# Nanobody substitutions at the interface with a plasmid stabilization system protein

The target was a plasmid stabilization system protein from Alphaproteobacteria.

Target sequence: MKCFQVIVTPNAQENIEHAYAWLQEEDPHYAQRWLQEIRDKILELATLPKSHAIAPESTAFETDVRQLLVGRGTPWRVFFTIDDQKVYILHVRHGRQDYWRPE

Starting nanobody, numbered sequentially along the chain: QVKLQESGGGLVQPGGSLRLSCASSVPISTINIMGWYRQAPGKQRELVAGITSNGKTDYADSVKGRFTISRDDAKNTVFLQMNSLTTEDTAVYYCNALGWSGVRFYDYWGQGTQVTVSS

This is the structural model for those sequences.
């Protein structure tokens, strides 16, 4: 088991807060379960970050951007990269949105 | 806010042992991951060992087999047992705590404790 420092960027932090607030308006009980899942999955990256697939968006960013999925059906996508035993959480988007692109 | 206090550093001869302690101001059962980092003069801070709230551990390759991270939830303390020390282990050792408070991710550091391995 490898141990990595997990860094949630300000952008990803805002994405998580906005997603949670939006889900709470729709279904507070689901929102709480979603929050627990996303927190657990992000922490899982501290020990198993390379087990997650490279995101299709990697080509547009010219670097290895990876993703993990949260939820069922049309899941939320959490984008991250690995650099020197650090895991940077970059962005969180709903799965029905277009691919995340630079700018 | 999580406050962390390291202790147990000092001067030791090569081949010796030290045990570092990191006391937490909150129950360590509520902290998702705790770890030890070190920074030698002129070098970047590097991960030494980590431990999760459910007791899973990991080590840097340079210390594996020599160092052991452990936790005592009743004392709100994480330990680093350092054996077979070499001069290359000389550094300031920092305790780190990371995890979630609600929707916000946190990353807190102690002040550090000096470990010096010298003949």
């Amino acid at each position: 088991m490898k141990c990595f420092q997990v860094i949630v960027t300000p952008n990803a932090q805002e994405n998580i807060e906005h997603a949670y607030a939006w889900l709470q308006e729709e279904d507070p009980h689901y929102a709480q379960r979603w929050l627990q899942e996303i927190r657990d999955k992000i922490l899982e990256l501290a020990t198993l970050p390379k087990s997650h697939a490279i995101a299709p968006e990697s080509t547009a960013f010219e670097t290895d951007v990876r993703q993990l999925l949260v939820g069922r059906g049309t899941p939320w996508r959490v984008f991250f990269t690995i650099d020197d035993q650090k895991v940077y959480i970059l962005h969180v988007r709903h799965g029905r949105q277009d691919y995340w692109r630079p700018e | 806010q999580v406050k962390l206090q390291e202790s147990g550093g000092g001067l030791v001869q090569p081949g010796g042992s030290l045990r570092l302690s990191c006391a937490s101001s909150v129950p360590i059962s509520t902290i998702n991951i705790m770890g030890w980092y070190r920074q030698a003069p002129g070098k970047q801070r590097e991960l030494v060992a980590g431990i999760t709230s459910n007791g899973k551990t990991d080590y840097a390759d340079s210390v594996k087999g020599r160092f052991t991270i452990s936790r005592d939830d009743a004392k709100n303390t994480v330990f680093l047992q350092m054996n077979s020390l070499t001069t290359e282990d000389t550094a300031v050792y920092y305790c780190n705590a990371l995890g979630w408070s609600g929707v916000r991710f946190y990353d807190y550091w102690g002040q550090g404790t000096q470990v010096t391995v010298s003949s």

Every structure and binding outcome below came from computation, and none was measured.

## CDR3 and the neighbouring loops

Round 1 changed the binder's leucine 98 to glycine and valine 103 to lysine, a pair predicted to be severely damaging. In CDR3, Leu98 had only grazed target Val6, whereas Val103 lay against target Glu17, Tyr20 and Leu35 and hydrogen-bonded through its backbone to Gln13. The variant could not be placed reliably on the target. A charge in that partly nonpolar site or a loop loosened by glycine could have been responsible. The starting design remained the parent sequence.

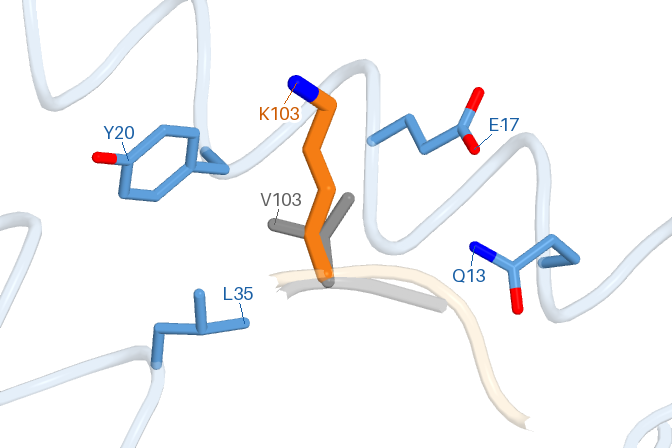
Valine 103 to lysine beside target Gln13, Glu17, Tyr20 and Leu35, with the old side chain gray, the new one orange and target residues blue. Each close-up shows one of several predicted models, with close polar atoms joined by dashes; the description keeps to bonds found in a majority of the models.

In round 2, glycine 102 to asparagine and aspartate 107 to glutamate were predicted to be tolerated, with no clear change. Binder Asn102 kept the backbone hydrogen bond to target Arg39, an interaction that needs no particular side chain. The longer Glu107 still hydrogen-bonded to target Gln5 and also rested against it. Neither substitution was kept.

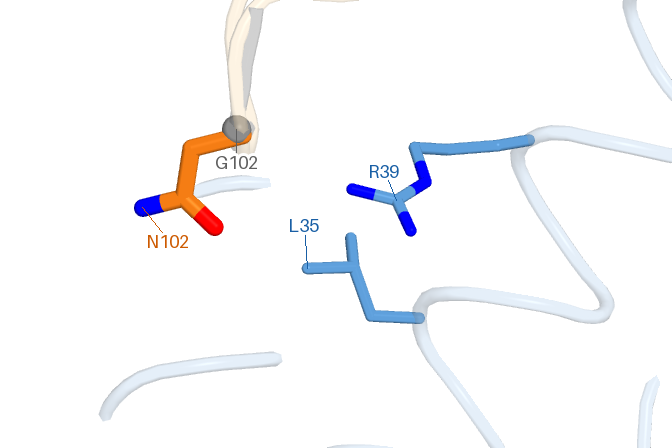
Glycine 102 to asparagine beside target Leu35 and Arg39.

Round 3 combined asparagine 32 to phenylalanine with phenylalanine 105 to threonine and was predicted to be strongly damaging. Binder Asn32, in CDR1, had touched target Leu43, while Phe105 covered the target strand residues Val6 and Val8 and made a backbone hydrogen bond to Gln13. No dependable complex emerged, and the pair was dropped. Small, polar threonine would probably cover those valines poorly, although its effect was not isolated.

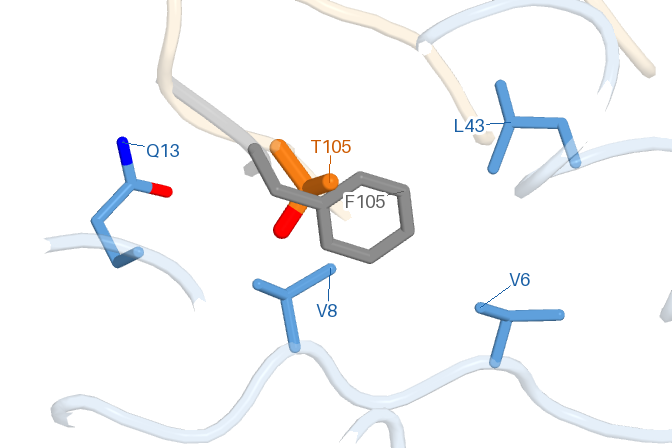
Phenylalanine 105 to threonine near target Val6, Val8, Gln13 and Leu43.

Lysine 56 to arginine, in round 4, was predicted to be tolerated but neutral. This CDR2 lysine had no persistent contact with the target, and arginine reached target Met1 while preserving the positive charge. That contact with the end of the chain apparently added little, and the parent sequence stood.

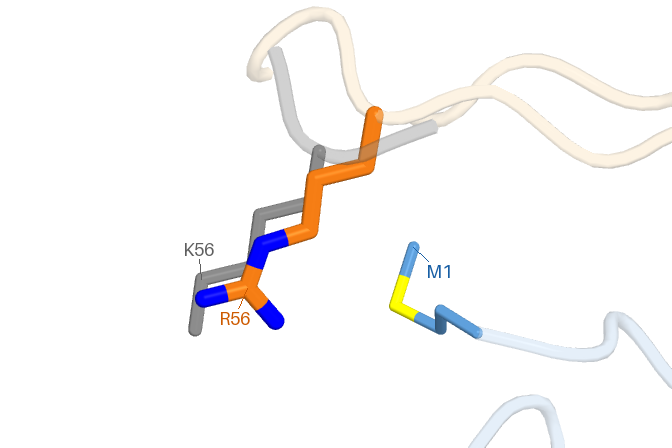
Lysine 56 to arginine beside target Met1.

Round 5 introduced lysine 56 to methionine and valine 103 to tryptophan, and the prediction was severely damaging. The variant had no credible binding arrangement and was discarded. Binder Lys56 had lacked a steady partner, so the likelier cause was a bulky indole in the space valine had filled among target Glu17, Tyr20 and Leu35.

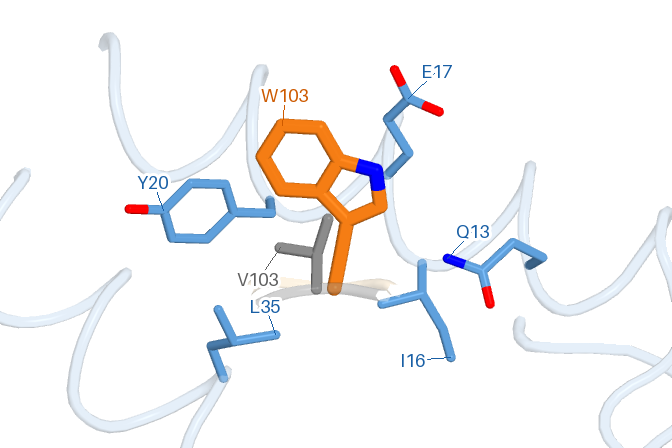
Valine 103 to tryptophan among target Gln13, Ile16, Glu17, Tyr20 and Leu35.

## The target's Leu43 patch and amino terminus

Round 6 tested asparagine 32 to phenylalanine alone, which was predicted to be damaging and was not retained. Both side chains lay against target Leu43, so the contacts did not explain the loss. Offering a hydrophobic ring to a leucine was not enough to help. The penalty was smaller than in round 3, suggesting that Thr105 had added to the damage there.

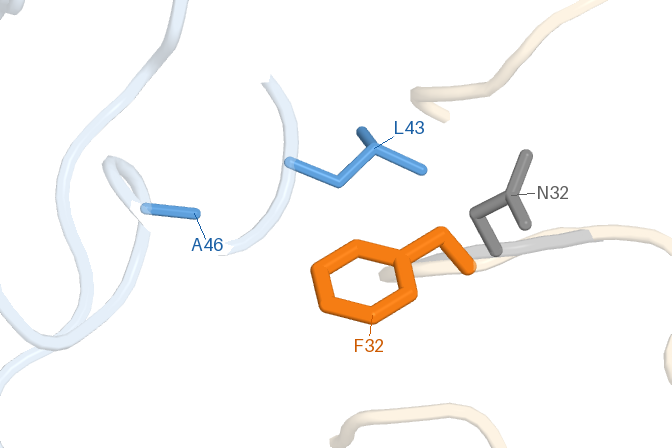
Asparagine 32 to phenylalanine near target Leu43 and Ala46.

In round 7, aspartate 58 to isoleucine with tryptophan 100 to tyrosine was predicted to be highly damaging. Binder Asp58, in CDR2, had contacted target Met1 and Cys3. Trp100, in CDR3, had lain across the target's helical Arg39, Ile42 and Leu43 and hydrogen-bonded to the Arg39 backbone. Tyrosine may match neither the breadth nor the bonding geometry of the indole, but either substitution could have contributed. The variant lacked a reliable placement and was set aside.

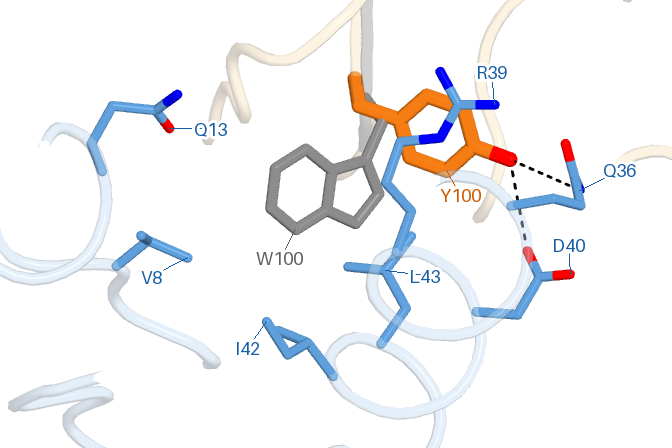
Tryptophan 100 to tyrosine with target residues including Val8, Arg39, Ile42 and Leu43.

Round 8 changed aspartate 58 to methionine, which was predicted to be advantageous. Met58 preserved the contacts with target Met1 and Cys3 and extended to Thr47. A flexible, uncharged side chain plausibly suited these sulfur-containing neighbours better than a short carboxylate. Elsewhere, the binder's framework Tyr37 came against target Gln5, while binder Asp107 lost its hydrogen bond to that residue. Met58 entered the parent sequence.

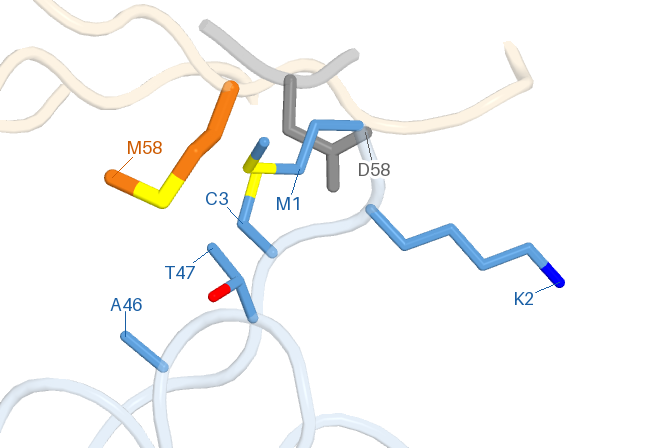
Aspartate 58 to methionine beside target Met1, Lys2, Cys3, Ala46 and Thr47.

## The target strand at Val6 and Val8

Round 9 paired leucine 98 to alanine with phenylalanine 105 to tyrosine and was predicted to be advantageous. Binder Leu98 had just brushed target Leu43 in the parent sequence, and Ala98 made no lasting contact. Tyr105 reproduced phenylalanine's packing against target Val6 and Val8 and its backbone hydrogen bond to Gln13. These contacts offered no clear reason for the gain. Both substitutions were carried forward.

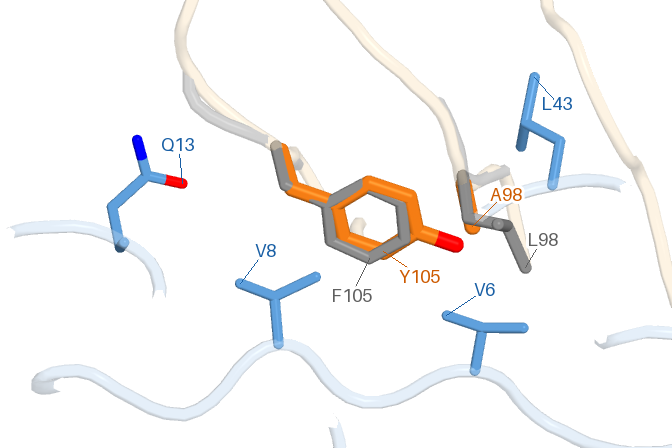
Phenylalanine 105 to tyrosine and leucine 98 to alanine near target Val6, Val8, Gln13 and Leu43.

Tyrosine 105 to phenylalanine and aspartate 107 to glycine, in round 10, were predicted to be tolerated, leaving the design about level. Either ring made the same contacts with target Val6, Val8 and Gln13, and Gly107 gave up only a marginal touch on target Gln5. Neither the hydroxyl nor the carboxylate appeared important, and the parent sequence was unchanged.

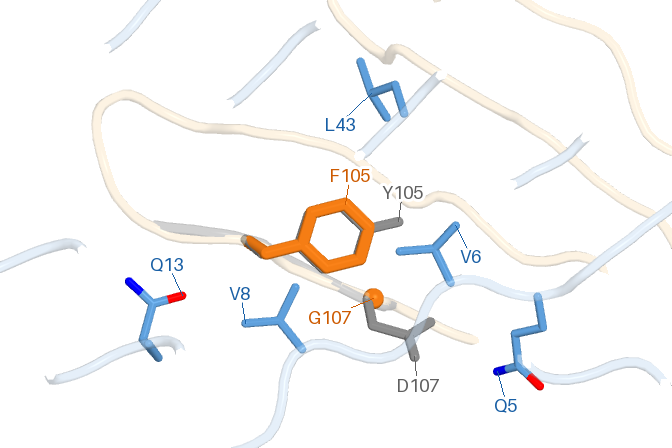
Tyrosine 105 to phenylalanine and aspartate 107 to glycine near target Gln5, Val6, Val8 and Gln13.

For round 11, glycine 50 to valine and tyrosine 105 to valine were predicted to be severely damaging. Binder Gly50, in CDR2, had lightly touched target Cys3, so a branched side chain might have crowded that region. Valine at 105 also removed the ring covering target Val6 and Val8. No trustworthy complex was available to distinguish these explanations, and both substitutions were rejected.

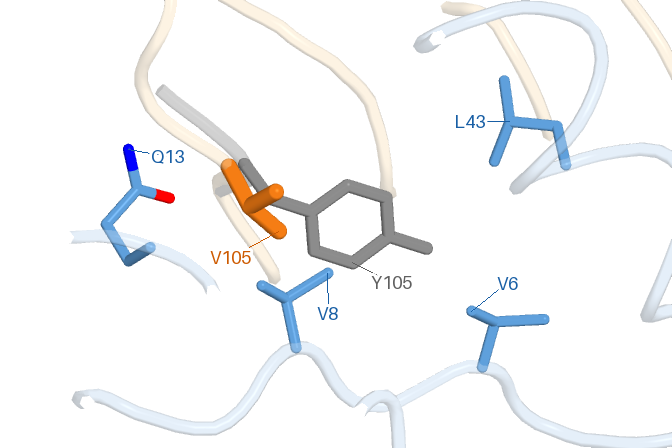
Tyrosine 105 to valine near target Val6, Val8, Gln13 and Leu43.

## The target's helices and the CDR2 contact patch

Round 12 changed lysine 56 to threonine and tryptophan 100 to threonine, with a strongly damaging predicted effect. In this parent sequence, binder Lys56 rested on target Met1, and Trp100 spanned target Val8, Arg39, Ile42 and Leu43. Threonine probably could not cover that broad surface or reach the Arg39 backbone. The variant found no convincing position on the target and was not kept.

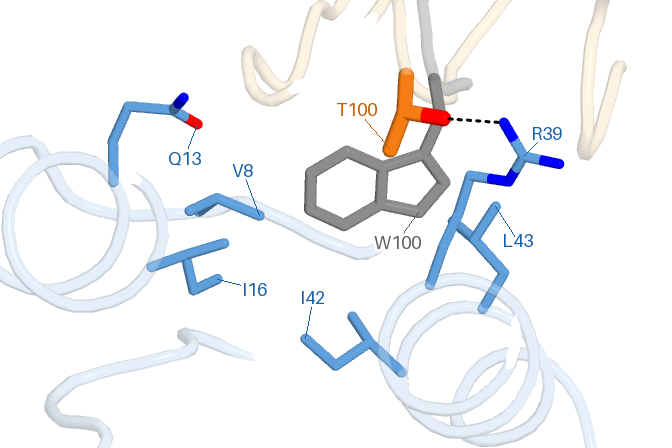
Tryptophan 100 to threonine with target residues including Val8, Arg39, Ile42 and Leu43.

In round 13, asparagine 32 to glutamine and methionine 58 to aspartate were predicted to be damaging and were not adopted. Binder Gln32 still met target Leu43. Asp58 retained target Met1 and Cys3 and gained a hydrogen bond to the Cys3 backbone, but no longer reached Ala46 or Thr47. Target Met1 also lost its packing with binder Lys56 and its backbone hydrogen bond with binder Tyr59. Consistent with round 8, nonpolar reach seemed more valuable here than the new polar bond.

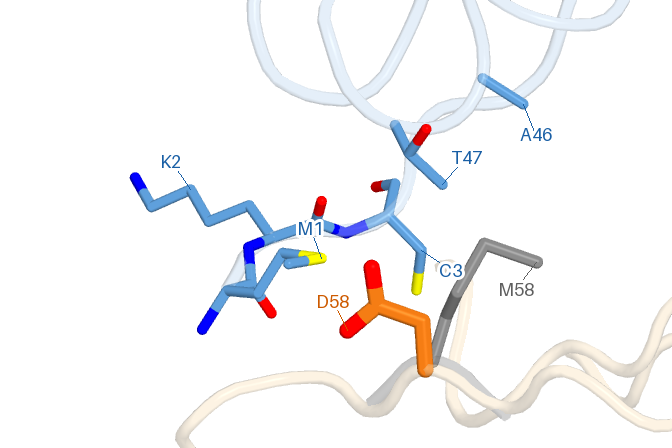
Methionine 58 to aspartate beside target Met1, Lys2, Cys3, Ala46 and Thr47.

Round 14 brought tyrosine 59 to threonine and valine 103 to glycine, together predicted to be severely damaging. Binder Tyr59 had bonded backbone to backbone with target Met1, which threonine could in principle also do. Glycine, however, removed the side chain nestled among target Ile16, Glu17, Tyr20 and Leu35, making it the more plausible cause. The complex could not be modelled with confidence, and the pair was discarded.

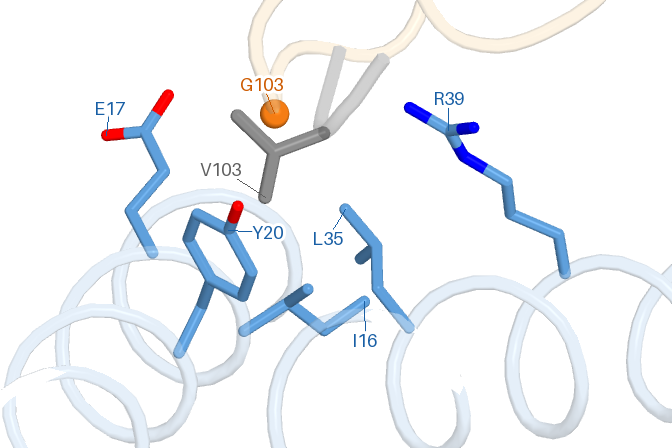
Valine 103 to glycine among target Ile16, Glu17, Tyr20, Leu35 and Arg39.

Glycine 102 to serine with tyrosine 105 to phenylalanine was predicted to be tolerated in round 15, without appreciable benefit. Binder Ser102 maintained the backbone hydrogen bond to target Arg39, as asparagine had, and Phe105 maintained the contacts with target Val6, Val8 and Gln13. The parent sequence was retained. This second neutral result with phenylalanine hinted that Ala98 mattered in round 9, although it was never tested alone.

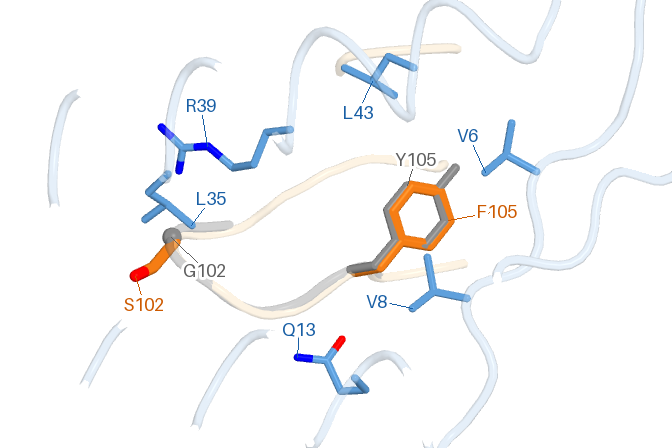
Tyrosine 105 to phenylalanine and glycine 102 to serine near target Val6, Val8, Gln13 and Arg39.

Round 16 changed isoleucine 33 to glutamate and glycine 99 to phenylalanine, which was predicted to be highly damaging. Binder Ile33, in CDR1, had packed against target Leu43, whereas glutamate only skimmed Leu43 and Ala46. Phe99 lost glycine's faint contact with Leu43 and found no stable partner. Farther away, binder Leu47 separated from target Phe4, and binder Met58 and Tyr59 lost their contacts with target Met1. A charge beside a nonpolar patch, or added bulk in CDR3, may have shifted the nanobody. Neither substitution was kept.

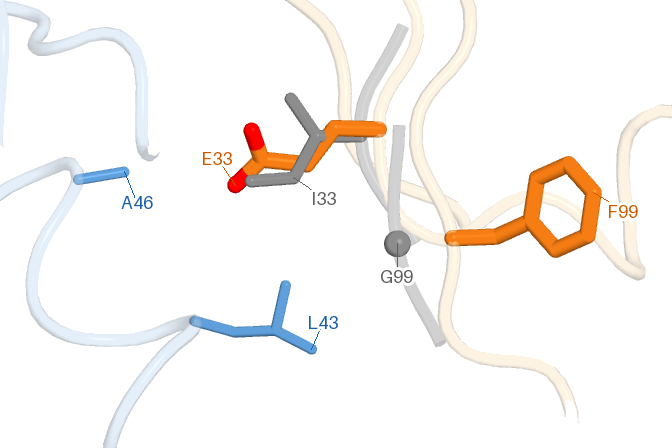
Isoleucine 33 to glutamate and glycine 99 to phenylalanine near target Leu43 and Ala46.

Methionine 58 to isoleucine, alone in round 17, was predicted to be severely damaging and was rejected. Ile58 contacted target Cys3 and Thr47 but not Met1 or Ala46. The binder also lost Leu47's packing against target Phe4 and Tyr59's backbone bond to Met1, and a restored hydrogen bond from Asp107 to target Gln5 did not compensate. Hydrophobicity alone thus seemed insufficient, and the site probably suited methionine's longer, unbranched shape.

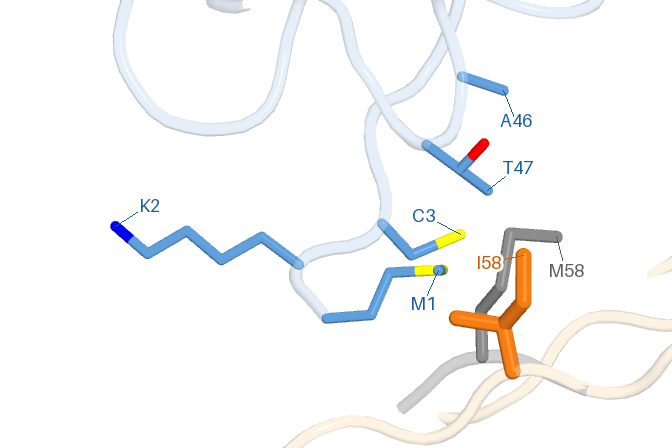
Methionine 58 to isoleucine beside target Met1, Lys2, Cys3, Ala46 and Thr47.

In round 18, lysine 56 to isoleucine and tryptophan 100 to leucine were predicted to be strongly damaging. Binder Lys56 had touched target Met1, and Trp100 had covered target Val8, Arg39, Ile42 and Leu43. Leucine is nonpolar but smaller, and its side chain cannot hydrogen-bond to the Arg39 backbone, which may explain why no reliable complex formed in the model. The parent sequence stood.

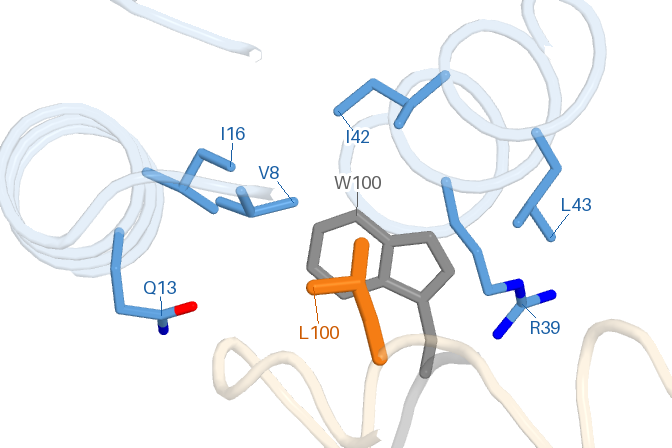
Tryptophan 100 to leucine with target residues including Val8, Arg39, Ile42 and Leu43.

## The whole interface

The best design came from round 9 and carried aspartate 58 to methionine, leucine 98 to alanine and phenylalanine 105 to tyrosine. It was predicted to be far better than the starting nanobody, with a confidently modelled interface.

Final sequence: QVKLQESGGGLVQPGGSLRLSCASSVPISTINIMGWYRQAPGKQRELVAGITSNGKTMYADSVKGRFTISRDDAKNTVFLQMNSLTTEDTAVYYCNAAGWSGVRYYDYWGQGTQVTVSS

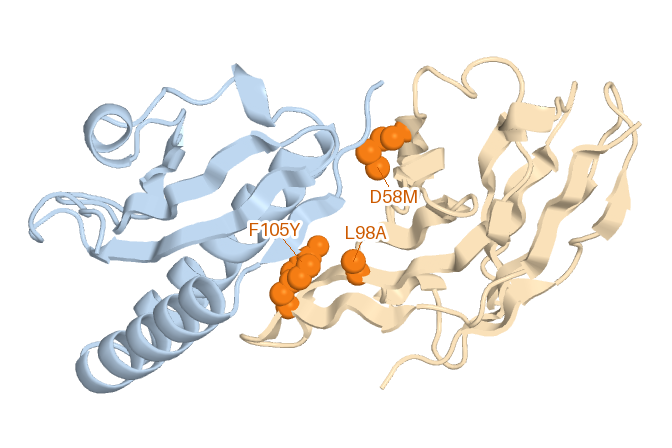
The final complex, with the target pale blue, the binder pale orange and the side chains that differ from the start as orange spheres.

The predictions favored a CDR3 with three fitted, largely nonpolar side chains. These were tryptophan at 100 against the target's Arg39 to Leu43 surface, compact valine at 103 among target Ile16, Glu17, Tyr20 and Leu35, and phenylalanine or tyrosine at 105 over target Val6 and Val8. Every variant departing from this pattern fared much worse, although each also carried a second substitution. Binder Arg104 formed a salt bridge with target Glu17 but was never varied.

The clearest single-position preference was for methionine at binder position 58, bridging target Met1 and Cys3 to Ala46 and Thr47, with binder Leu47 and Tyr59 also engaging the target's amino-terminal segment. The predictions further favored keeping Asn32 and Ile33 beside target Leu43 and, less certainly, small residues at binder positions 50, 98 and 99. Positions 102 and 107 accepted the changes tried without benefit. The choices to avoid were isoleucine or aspartate at 58 and phenylalanine at 32, along with, on the evidence of paired substitutions, a smaller residue at 100, a charge at 33 or 103, a very different size at 103 and loss of the ring at 105.